Q: The target is the ArnR1-like winged helix-turn-helix domain-containing protein from a Candidatus Lokiarchaeota archaeon.

Target sequence: MEKTAHDPSEKDKETLLSFRYLLGEMGIQMLVAIYRGANTKTAIQLLSGVPMSCVIGRLPVLLNLNLVYQTQEEYHVTEKGIQFLKVTDQD

Starting nanobody binder, numbered sequentially like the target: DVQLQASGGGSVQAGGSLRLSCVASQNIDSFWLMGWYRQVPGSQRERVALILYDDPDYAGSVEGRFTISRDNAKNSIYLQMNNLKPEDSAVYYCRARGSGAYWGQGTQVTVSS

In silico complex, binder last:
């Protein structure tokens, strides 16, 4: 197999891994809950176990990093968010 | 605390098949990500296959040949490895991520040409 220029997919994965430090464990747990179908703040709290005050504080971070999007007051995981969950384990 | 027991490794000729198993010491419903990595001496551990609940993801080098599966009733994940090649020879490690992250013991896969 040829070893040439850096794969853009690999560079994107390194960038995504750095988000672990911005999100912390609570942000990751919330993202997992949204992936599982929690689409309101209350559903995110219940499924993630994260206290509501932390849900409220962390949602802007998830939105700003484009790991989550909001439409018609519902939260949904982005494709970038799914990739983040798959790569967060590559220490 | 959580233990992952990998098994099913062995020696096989090129073109052959093996099935790896990883059994957790507890219910795996809480592990949102599980999978397999492999490592040859002198190299970094590399992703082979991961499963985000029921959504698998494969390294390009194994796609179409390997299949990851998950059986929550048996607290297990599996890796069916078909059409094995010498370059698949490595120690294979099971991985689980939930509230914590855990590695299993490796199982050696050796593919002879």
């Amino acid at each position: 197999m040829e070893k040439t220029a850096h794969d853009p997919s690999e560079k994107d994965k390194e960038t995504l891994l750095s988000f672990r430090y911005l999100l912390g464990e609570m942000g990751i747990q919330m993202l997992v809950a949204i992936y599982r179908g929690a689409n309101t703040k209350t559903a995110i709290q219940l499924l993630s176990g994260v206290p509501m005050s932390c849900v409220i504080g962390r949602l802007p971070v998830l939105l700003n990093l484009n790991l989550v999007y909001q439409t018609q007051e519902e939260y949904h995981v982005t494709e970038k968010g799914i990739q983040f969950l798959k790569v967060t384990d590559q220490d | 605390d959580v233990q992952l027991q990998a098994s099913g490794g062995g020696s096989v000729q090129a073109g052959g098949s093996l099935r790896l198993s990883c059994v957790a010491s507890q219910n795996i419903d809480s592990f949102w990500l599980m999978g397999w990595y492999r490592q040859v001496p002198g190299s970094q551990r590399e992703r082979v296959a991961l499963i985000l609940y029921d959504d698998p993801d494969y390294a390009g080098s194994v796609e179409g040949r390997f299949t990851i599966s998950r059986d929550n009733a048996k607290n297990s994940i599996y890796l069916q490895m078909n059409n094995l090649k010498p370059e698949d020879s490595a120690v294979y490690y099971c991985r689980a991520r939930g509230s914590g992250a855990y590695w299993g013991q490796g199982t050696q896969v050796t593919v002879s040409s």

A: The structures and binding effects that follow, however plausible, are computed rather than measured.

Q: The binder's Leu50, in CDR2, only grazes target Lys86. How does Leu50 to Ile change affinity?

A: It probably raises it, and this variant becomes the template. Ile50 rests against that lysine, and binder Arg97 gains a salt bridge to target Asp89. Branching nearer the backbone may put the side chain within better reach of the lysine.

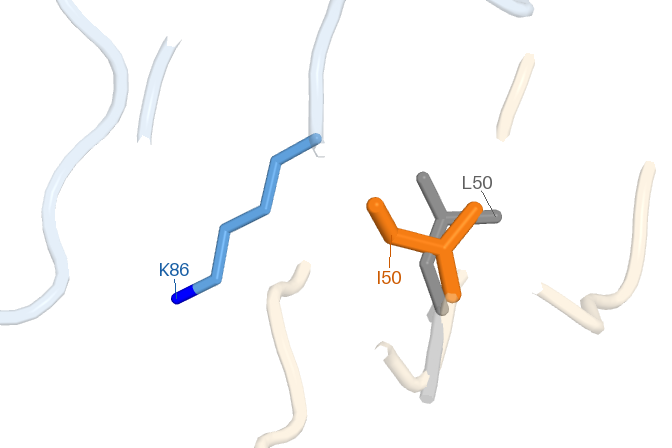
Leu50 to Ile beside target Lys86, with the old side chain gray, the new one orange and target residues blue. The close-ups each come from a single predicted structure, whose polar contacts are dashed; the text counts only contacts that most of the models share.

Q: In the binder, CDR1's Leu33 lies against target Asp89, and the backbone of CDR3's Gly98 hydrogen-bonds to target Gln29. True or false: Leu33 to Ala with Gly98 to Ala would boost affinity.

A: False; predicted affinity falls sharply, with no reliable binding arrangement. Lost leucine bulk or lost glycine flexibility could be responsible.

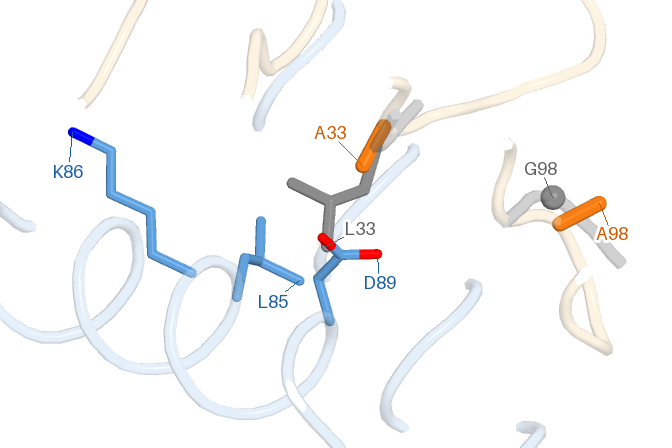
Leu33 to Ala and Gly98 to Ala, with target Leu85, Lys86 and Asp89.

Q: Binder Trp32 covers target Ile28, Val32, Leu85 and Thr88, while Tyr53 meets target Tyr35 and Arg36. Assume Trp32 to Tyr and Tyr53 to Phe are introduced. Is binding predicted to drop?

A: No, it's predicted to rise, and both enter the template. Tyr32 keeps target Ile28 and Val32 and hydrogen-bonds to Thr88, while Phe53 adds target Val32. Both rings seem suited to this largely hydrophobic patch, though neither can be credited alone.

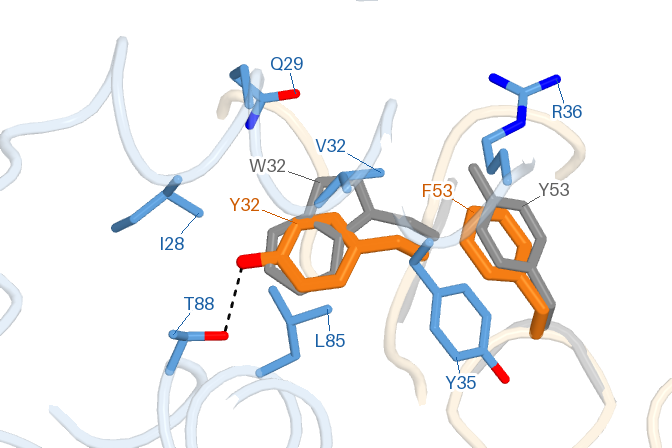
Trp32 to Tyr and Tyr53 to Phe, with target Ile28, Val32, Tyr35, Arg36 and Thr88.

Q: Binder Leu33 now contacts target Lys86 and Asp89, Asp57 pairs with target Lys86, and Arg95 engages target Asp89 and Asp91. How should Leu33 to Gly, Asp57 to Tyr and Arg95 to Pro together rank against the template?

A: Far below it in predicted binding, with no dependable fit. The substitutions remove packing and complementary charges at once, and proline may distort the base of CDR3.

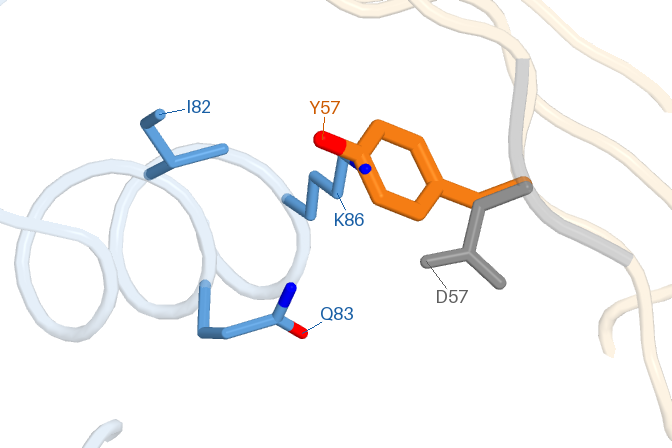
Asp57 to Tyr, laid onto the earlier design's pose, with target Ile82, Gln83 and Lys86.

Q: The next step makes Leu33 to Lys, Phe53 to Trp and Ala59 to Ser. The leucine touches target Lys86 and Asp89, the phenylalanine Val32, Tyr35 and Arg36, and the alanine just brushes Asp7. Is this an improvement?

A: No, a predicted regression. Lys33 bonds to the target backbone and forms a salt bridge with its Asp89, but Trp53 loses target Val32, and Ser59 makes no lasting contact. Binder Tyr32's hydrogen bond and Asp57's salt bridge also disappear, perhaps outweighing the gains.

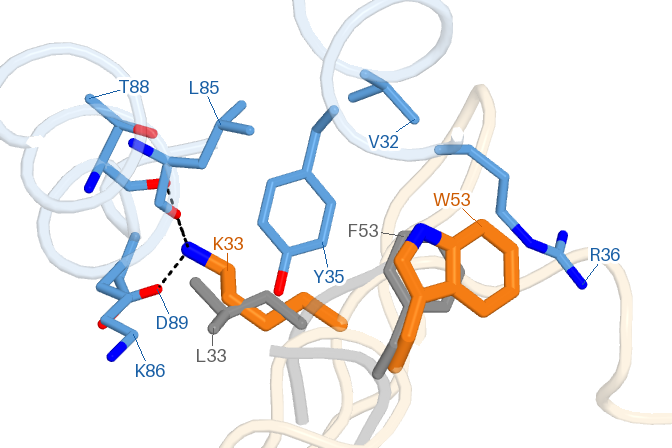
Leu33 to Lys and Phe53 to Trp, with target Val32, Tyr35, Arg36 and Asp89.

Q: Binder Leu52, in CDR2, nestles among target Tyr35, Leu85 and Lys86. How does Leu52 to Ile change affinity?

A: It probably lowers it greatly. Ile52 touches the same residues, but target Lys86 loses its contact with binder Leu33 and its salt bridge to Asp55. The site may need leucine's exact shape to keep those neighbors in place.

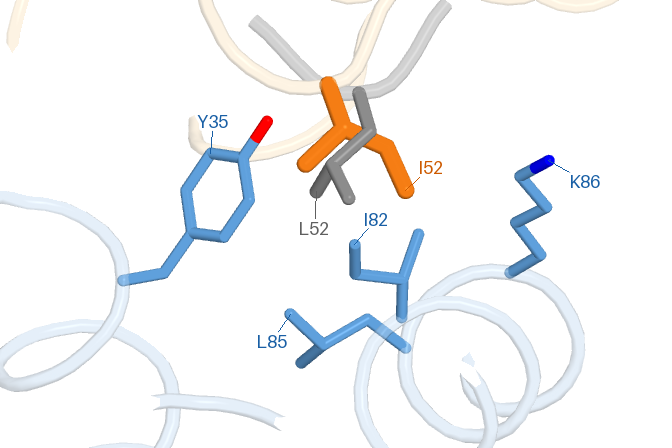
Leu52 to Ile among target Tyr35, Leu85 and Lys86.

Q: Binder Leu52 fills that site, Ala59 skims target Asp7, and Ser99 skims target Glu25 and Gln29. True or false: combining Leu52 to Glu, Ala59 to Tyr and Ser99 to Arg would boost affinity.

A: False; modelled affinity drops steeply. The binder shifts, with Glu52 retaining only target Lys86, Tyr59 grazing that lysine, and Arg99 bonding to target Ser48's backbone. A charge in leucine's hydrophobic site is a plausible cause, though not isolated here.

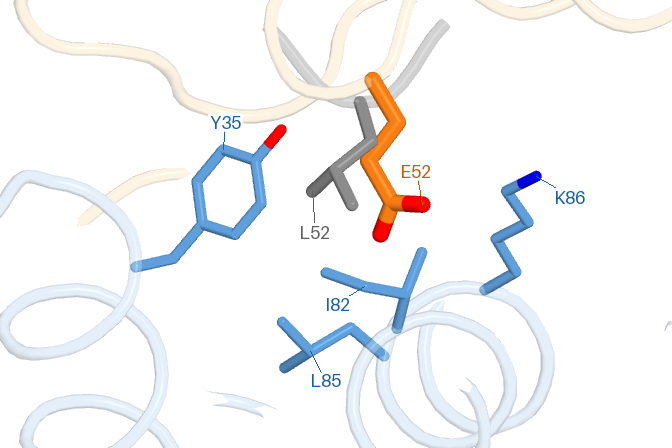
Leu52 to Glu, with target Tyr35, Leu85 and Lys86.

Q: Binder Tyr32 contacts target Ile28, Val32 and Thr88. Asp57 pairs with target Lys86 but sits near the like-charged Asp7. With Tyr32 to Glu and Asp57 to Thr, is binding predicted to drop?

A: Yes, by a wide margin. The binder moves and loses several contacts with target Asp89. Glu32 keeps only target Val32, while Thr57 hydrogen-bonds to target Lys86. Trading a ring for a charge on a hydrophobic patch may be the costly part.

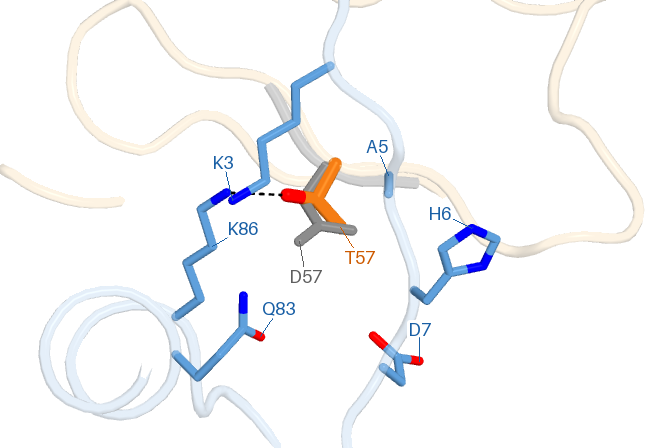
Asp57 to Thr, with target Asp7, Gln83 and Lys86.

Q: Returning to binder Leu52, against target Tyr35, Leu85 and Lys86, where should Leu52 to Pro rank?

A: Far below the template, as predicted binding has no trustworthy geometry. Proline probably cannot fill leucine's space and may bend CDR2.

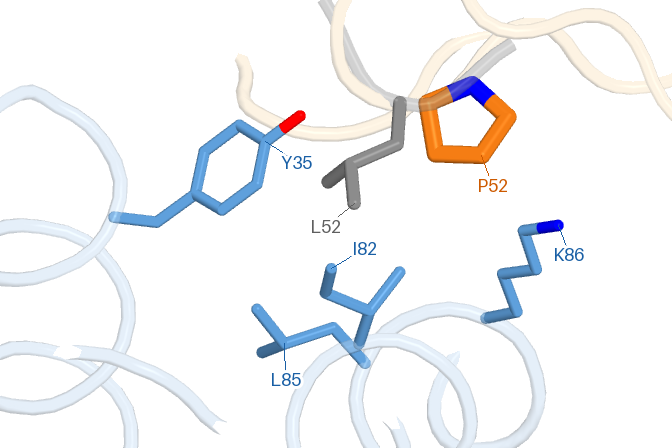
Leu52 to Pro, with target Tyr35, Leu85 and Lys86.

Q: Binder Leu33 leans on target Lys86 and Asp89. Does Leu33 to Trp improve binding?

A: No, it is a large predicted regression. Trp33 keeps target Asp89 and hydrogen-bonds to Thr88, but leaves Lys86, while binder Arg95 stops packing against target Asp89. The ring may crowd a space that fits leucine.

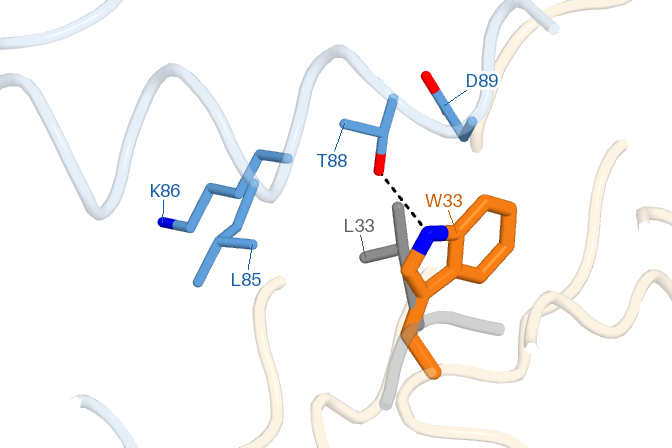
Leu33 to Trp, with target Lys86, Thr88 and Asp89.

Q: Binder Gly98 hydrogen-bonds through its backbone to target Gln29. How does Gly98 to Lys change affinity?

A: It probably leaves it about unchanged, and the template keeps glycine. The bond survives, presumably because it needs no particular side chain. This tolerance points toward Leu33 to Ala as the trouble in the earlier alanine pair.

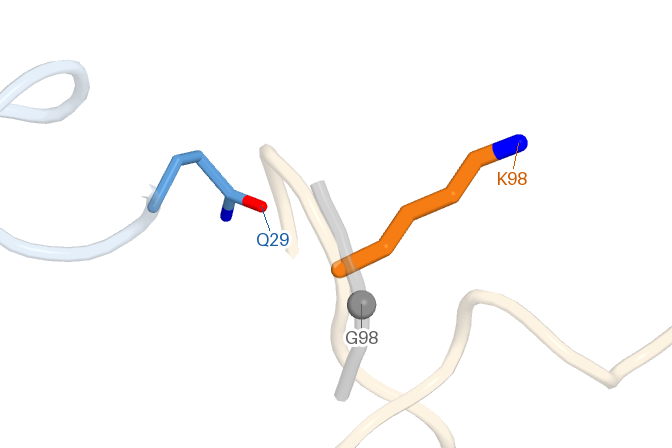
Gly98 to Lys beside target Gln29.

Q: Binder Ile50 contacts target Lys86, Leu52 contacts target Tyr35, Leu85 and Lys86, and Arg97 binds target Glu25 and Thr88's backbone. True or false: Ile50 to Leu, Leu52 to Val and Arg97 to Val together would boost affinity.

A: False; expected affinity falls heavily, and no convincing complex emerges. Undoing the gain at 50, shortening 52 and removing a salt bridge could each contribute.

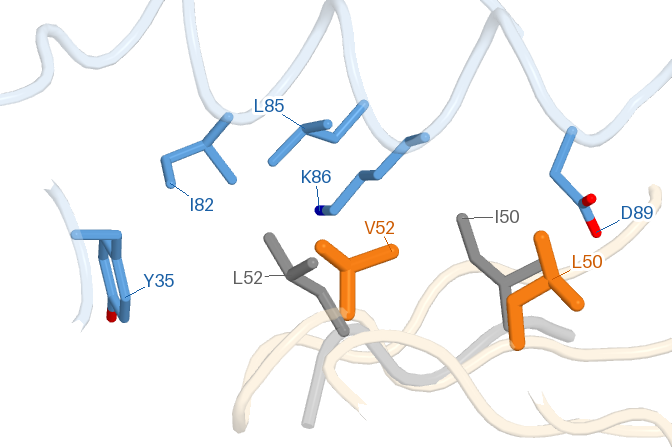
Leu52 to Val and Ile50 to Leu, with target Tyr35, Leu85, Lys86 and Asp89.

Q: Binder Arg95 holds target Asp89 and Asp91, and Leu52 occupies its site by target Tyr35. Assume Leu52 to Ile comes with Arg95 to Phe. Is binding predicted to drop?

A: Yes, severely. Ile52 keeps leucine's partners, but the binder shifts, Phe95 settles against target Thr88, and binder Leu33 and Tyr37 release target Asp89. Phenylalanine cannot pair with acids, but Ile52 is already costly alone, so its share is uncertain.

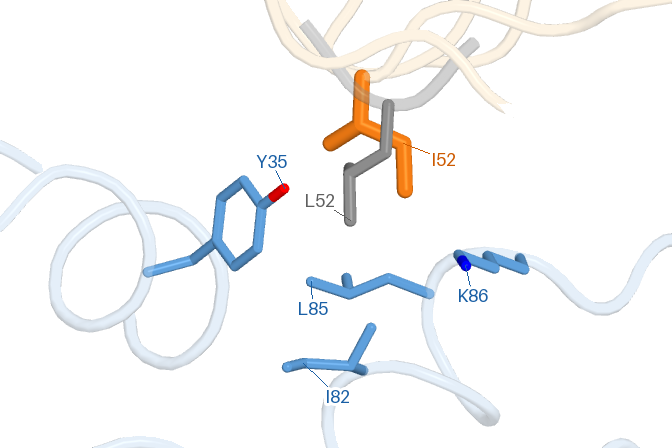
Leu52 to Ile, with target Tyr35, Ile82, Leu85 and Lys86.

Q: Binder Phe31 has no stable target contact, Tyr32 meets target Ile28, Val32 and Thr88, and Ile50 meets target Lys86. How should Phe31 to Leu, Tyr32 to Trp and Ile50 to Leu together rank?

A: Far below the template in the predictions. Leu31 stays uninvolved, Trp32 reaches target Leu85 but lacks the Thr88 bond, and Leu50 makes only glancing contacts. Binder Gly98 also releases target Gln29. Reverting substitutions from earlier gains likely contributes.

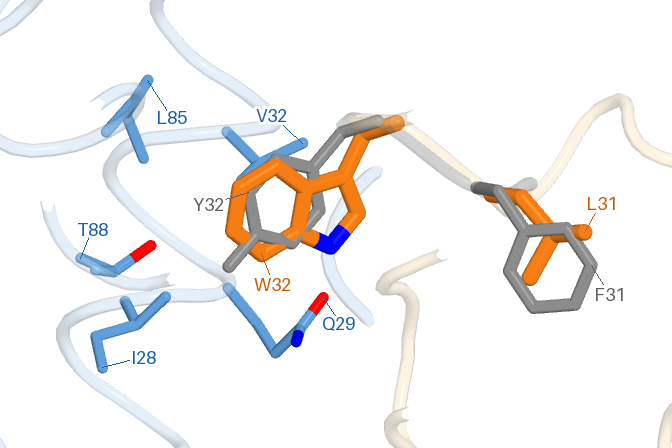
Tyr32 to Trp and Phe31 to Leu, with target Ile28, Val32, Leu85 and Thr88.

Q: Binder Tyr32 contacts target Ile28, Val32 and Thr88, Leu33 contacts target Lys86 and Asp89, and Pro56 brushes that lysine. Is Tyr32 to Leu with Leu33 to Ile and Pro56 to Leu an improvement?

A: No, a major predicted regression, without a credible docking position. Hydrophobicity alone seems insufficient, though the substitutions' separate effects are unknown.

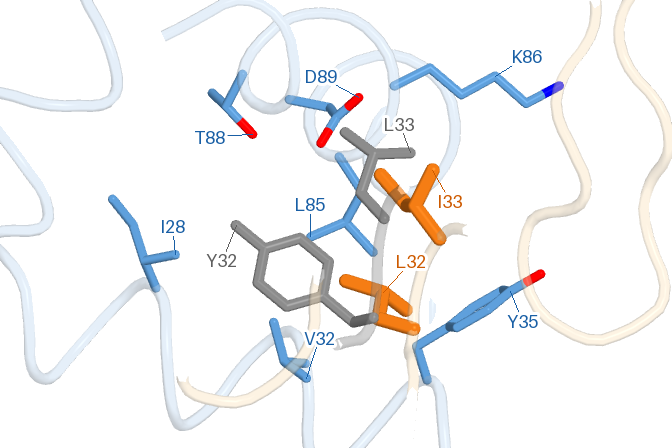
Tyr32 to Leu and Leu33 to Ile, with target Ile28, Val32, Lys86, Thr88 and Asp89.

Q: Binder Asp57 pairs with target Lys86 near Asp7, Ser99 grazes target Glu25 and Gln29, and Ala101 has no lasting contact. How do Asp57 to Thr, Ser99 to Thr and Ala101 to Val change affinity?

A: They probably raise it, and all join the template. Thr57 hydrogen-bonds to target Lys86, Thr99 rests on target Gln29, and Val101 brushes target Asp91. Relieved repulsion from target Asp7 and closer CDR3 packing may both help. Thr57's presence here also suggests that Glu32 drove their earlier joint loss.

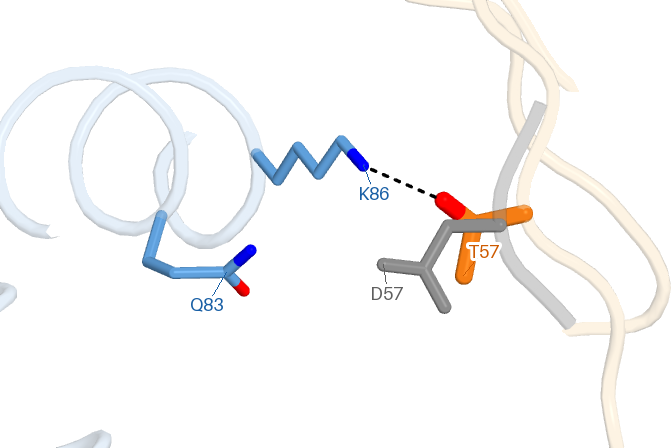
Asp57 to Thr, with target Gln83 and Lys86.

Q: Binder Leu33 touches target Lys86 and Asp89, while Arg95 binds target Thr88, Asp89 and Asp91. True or false: Leu33 to Ser with Arg95 to Asn would boost affinity.

A: False; computed affinity plunges, and the binder's placement becomes unreliable. These shorter, neutral side chains probably replace neither leucine's packing nor arginine's reach and charge.

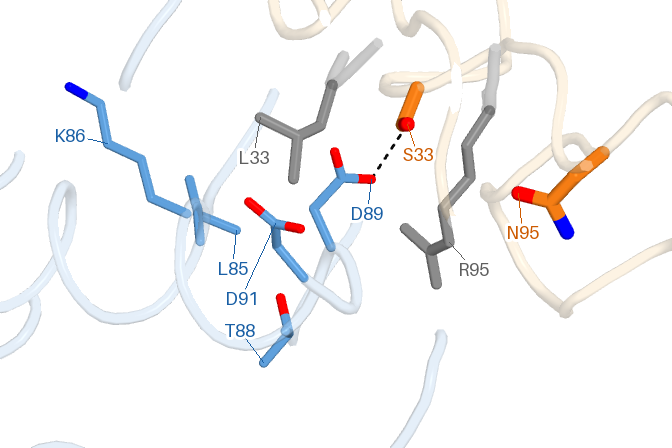
Leu33 to Ser and Arg95 to Asn, with target Lys86, Thr88, Asp89 and Asp91.

Q: Binder Tyr32 now covers target Ile28, Val32 and Leu85 and bonds to Thr88, while Thr99 meets target Gln29. With Tyr32 to Trp and Thr99 to Phe, is binding predicted to drop?

A: Yes, it is predicted to drop. Trp32 preserves tyrosine's contacts, but Phe99 only skims target Glu25 and Gln29. Binder Gly98 loses target Gln29, and Tyr37 and Ile50 lose target Asp89. The larger rings may unsettle their neighbors.

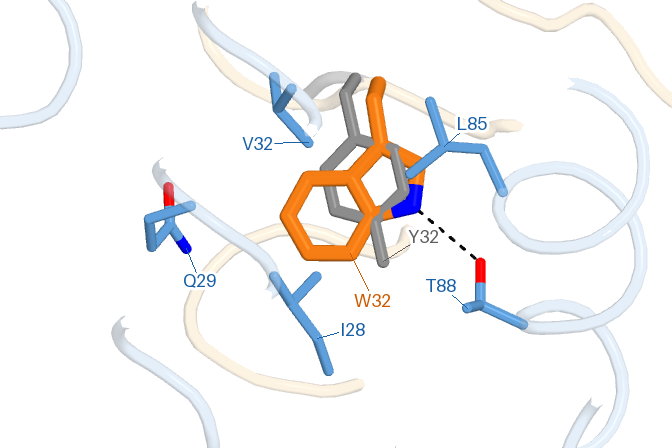
Tyr32 to Trp, with target Ile28, Val32, Leu85 and Thr88.

Q: Which design is best overall, and what does this target want?

A: The template carrying Tyr32, Ile50, Phe53, Thr57, Thr99 and Val101 is predicted to bind far better than the start, with a confidently modelled interface.

Final sequence: DVQLQASGGGSVQAGGSLRLSCVASQNIDSFYLMGWYRQVPGSQRERVAIILFDDPTYAGSVEGRFTISRDNAKNSIYLQMNNLKPEDSAVYYCRARGTGVYWGQGTQVTVSS

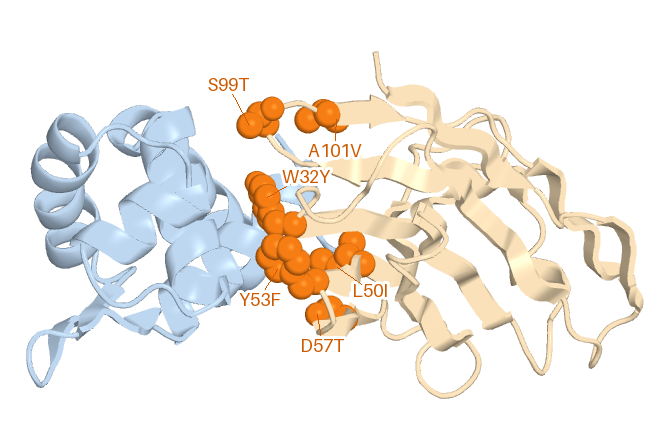
The final complex, with the target pale blue, the binder pale orange and side chains differing from the start as orange spheres.

The predictions favor aromatic binder residues, Tyr32 and Phe53, over the target's helical patch of Ile28, Val32, Tyr35 and Leu85, with the tyrosine bonding to Thr88. Around target Lys86, they favor precisely shaped aliphatic residues, Leu33, Ile50 and Leu52, flanked by Asp55's salt bridge and Thr57's hydrogen bond.

Binder Arg95 and Arg97 complement the target's acidic Glu25, Asp89 and Asp91, and framework Tyr37 and Arg47 also hold target Asp89. By target Gln29, binder position 98 tolerates lysine, while the compact Thr99 supplies packing.

The predictions argue against replacing binder Leu52, even with isoleucine, or enlarging Leu33. Shrinking Leu33, putting a charge at 32 and removing either CDR3 arginine also look risky, though that evidence comes only from combined substitutions.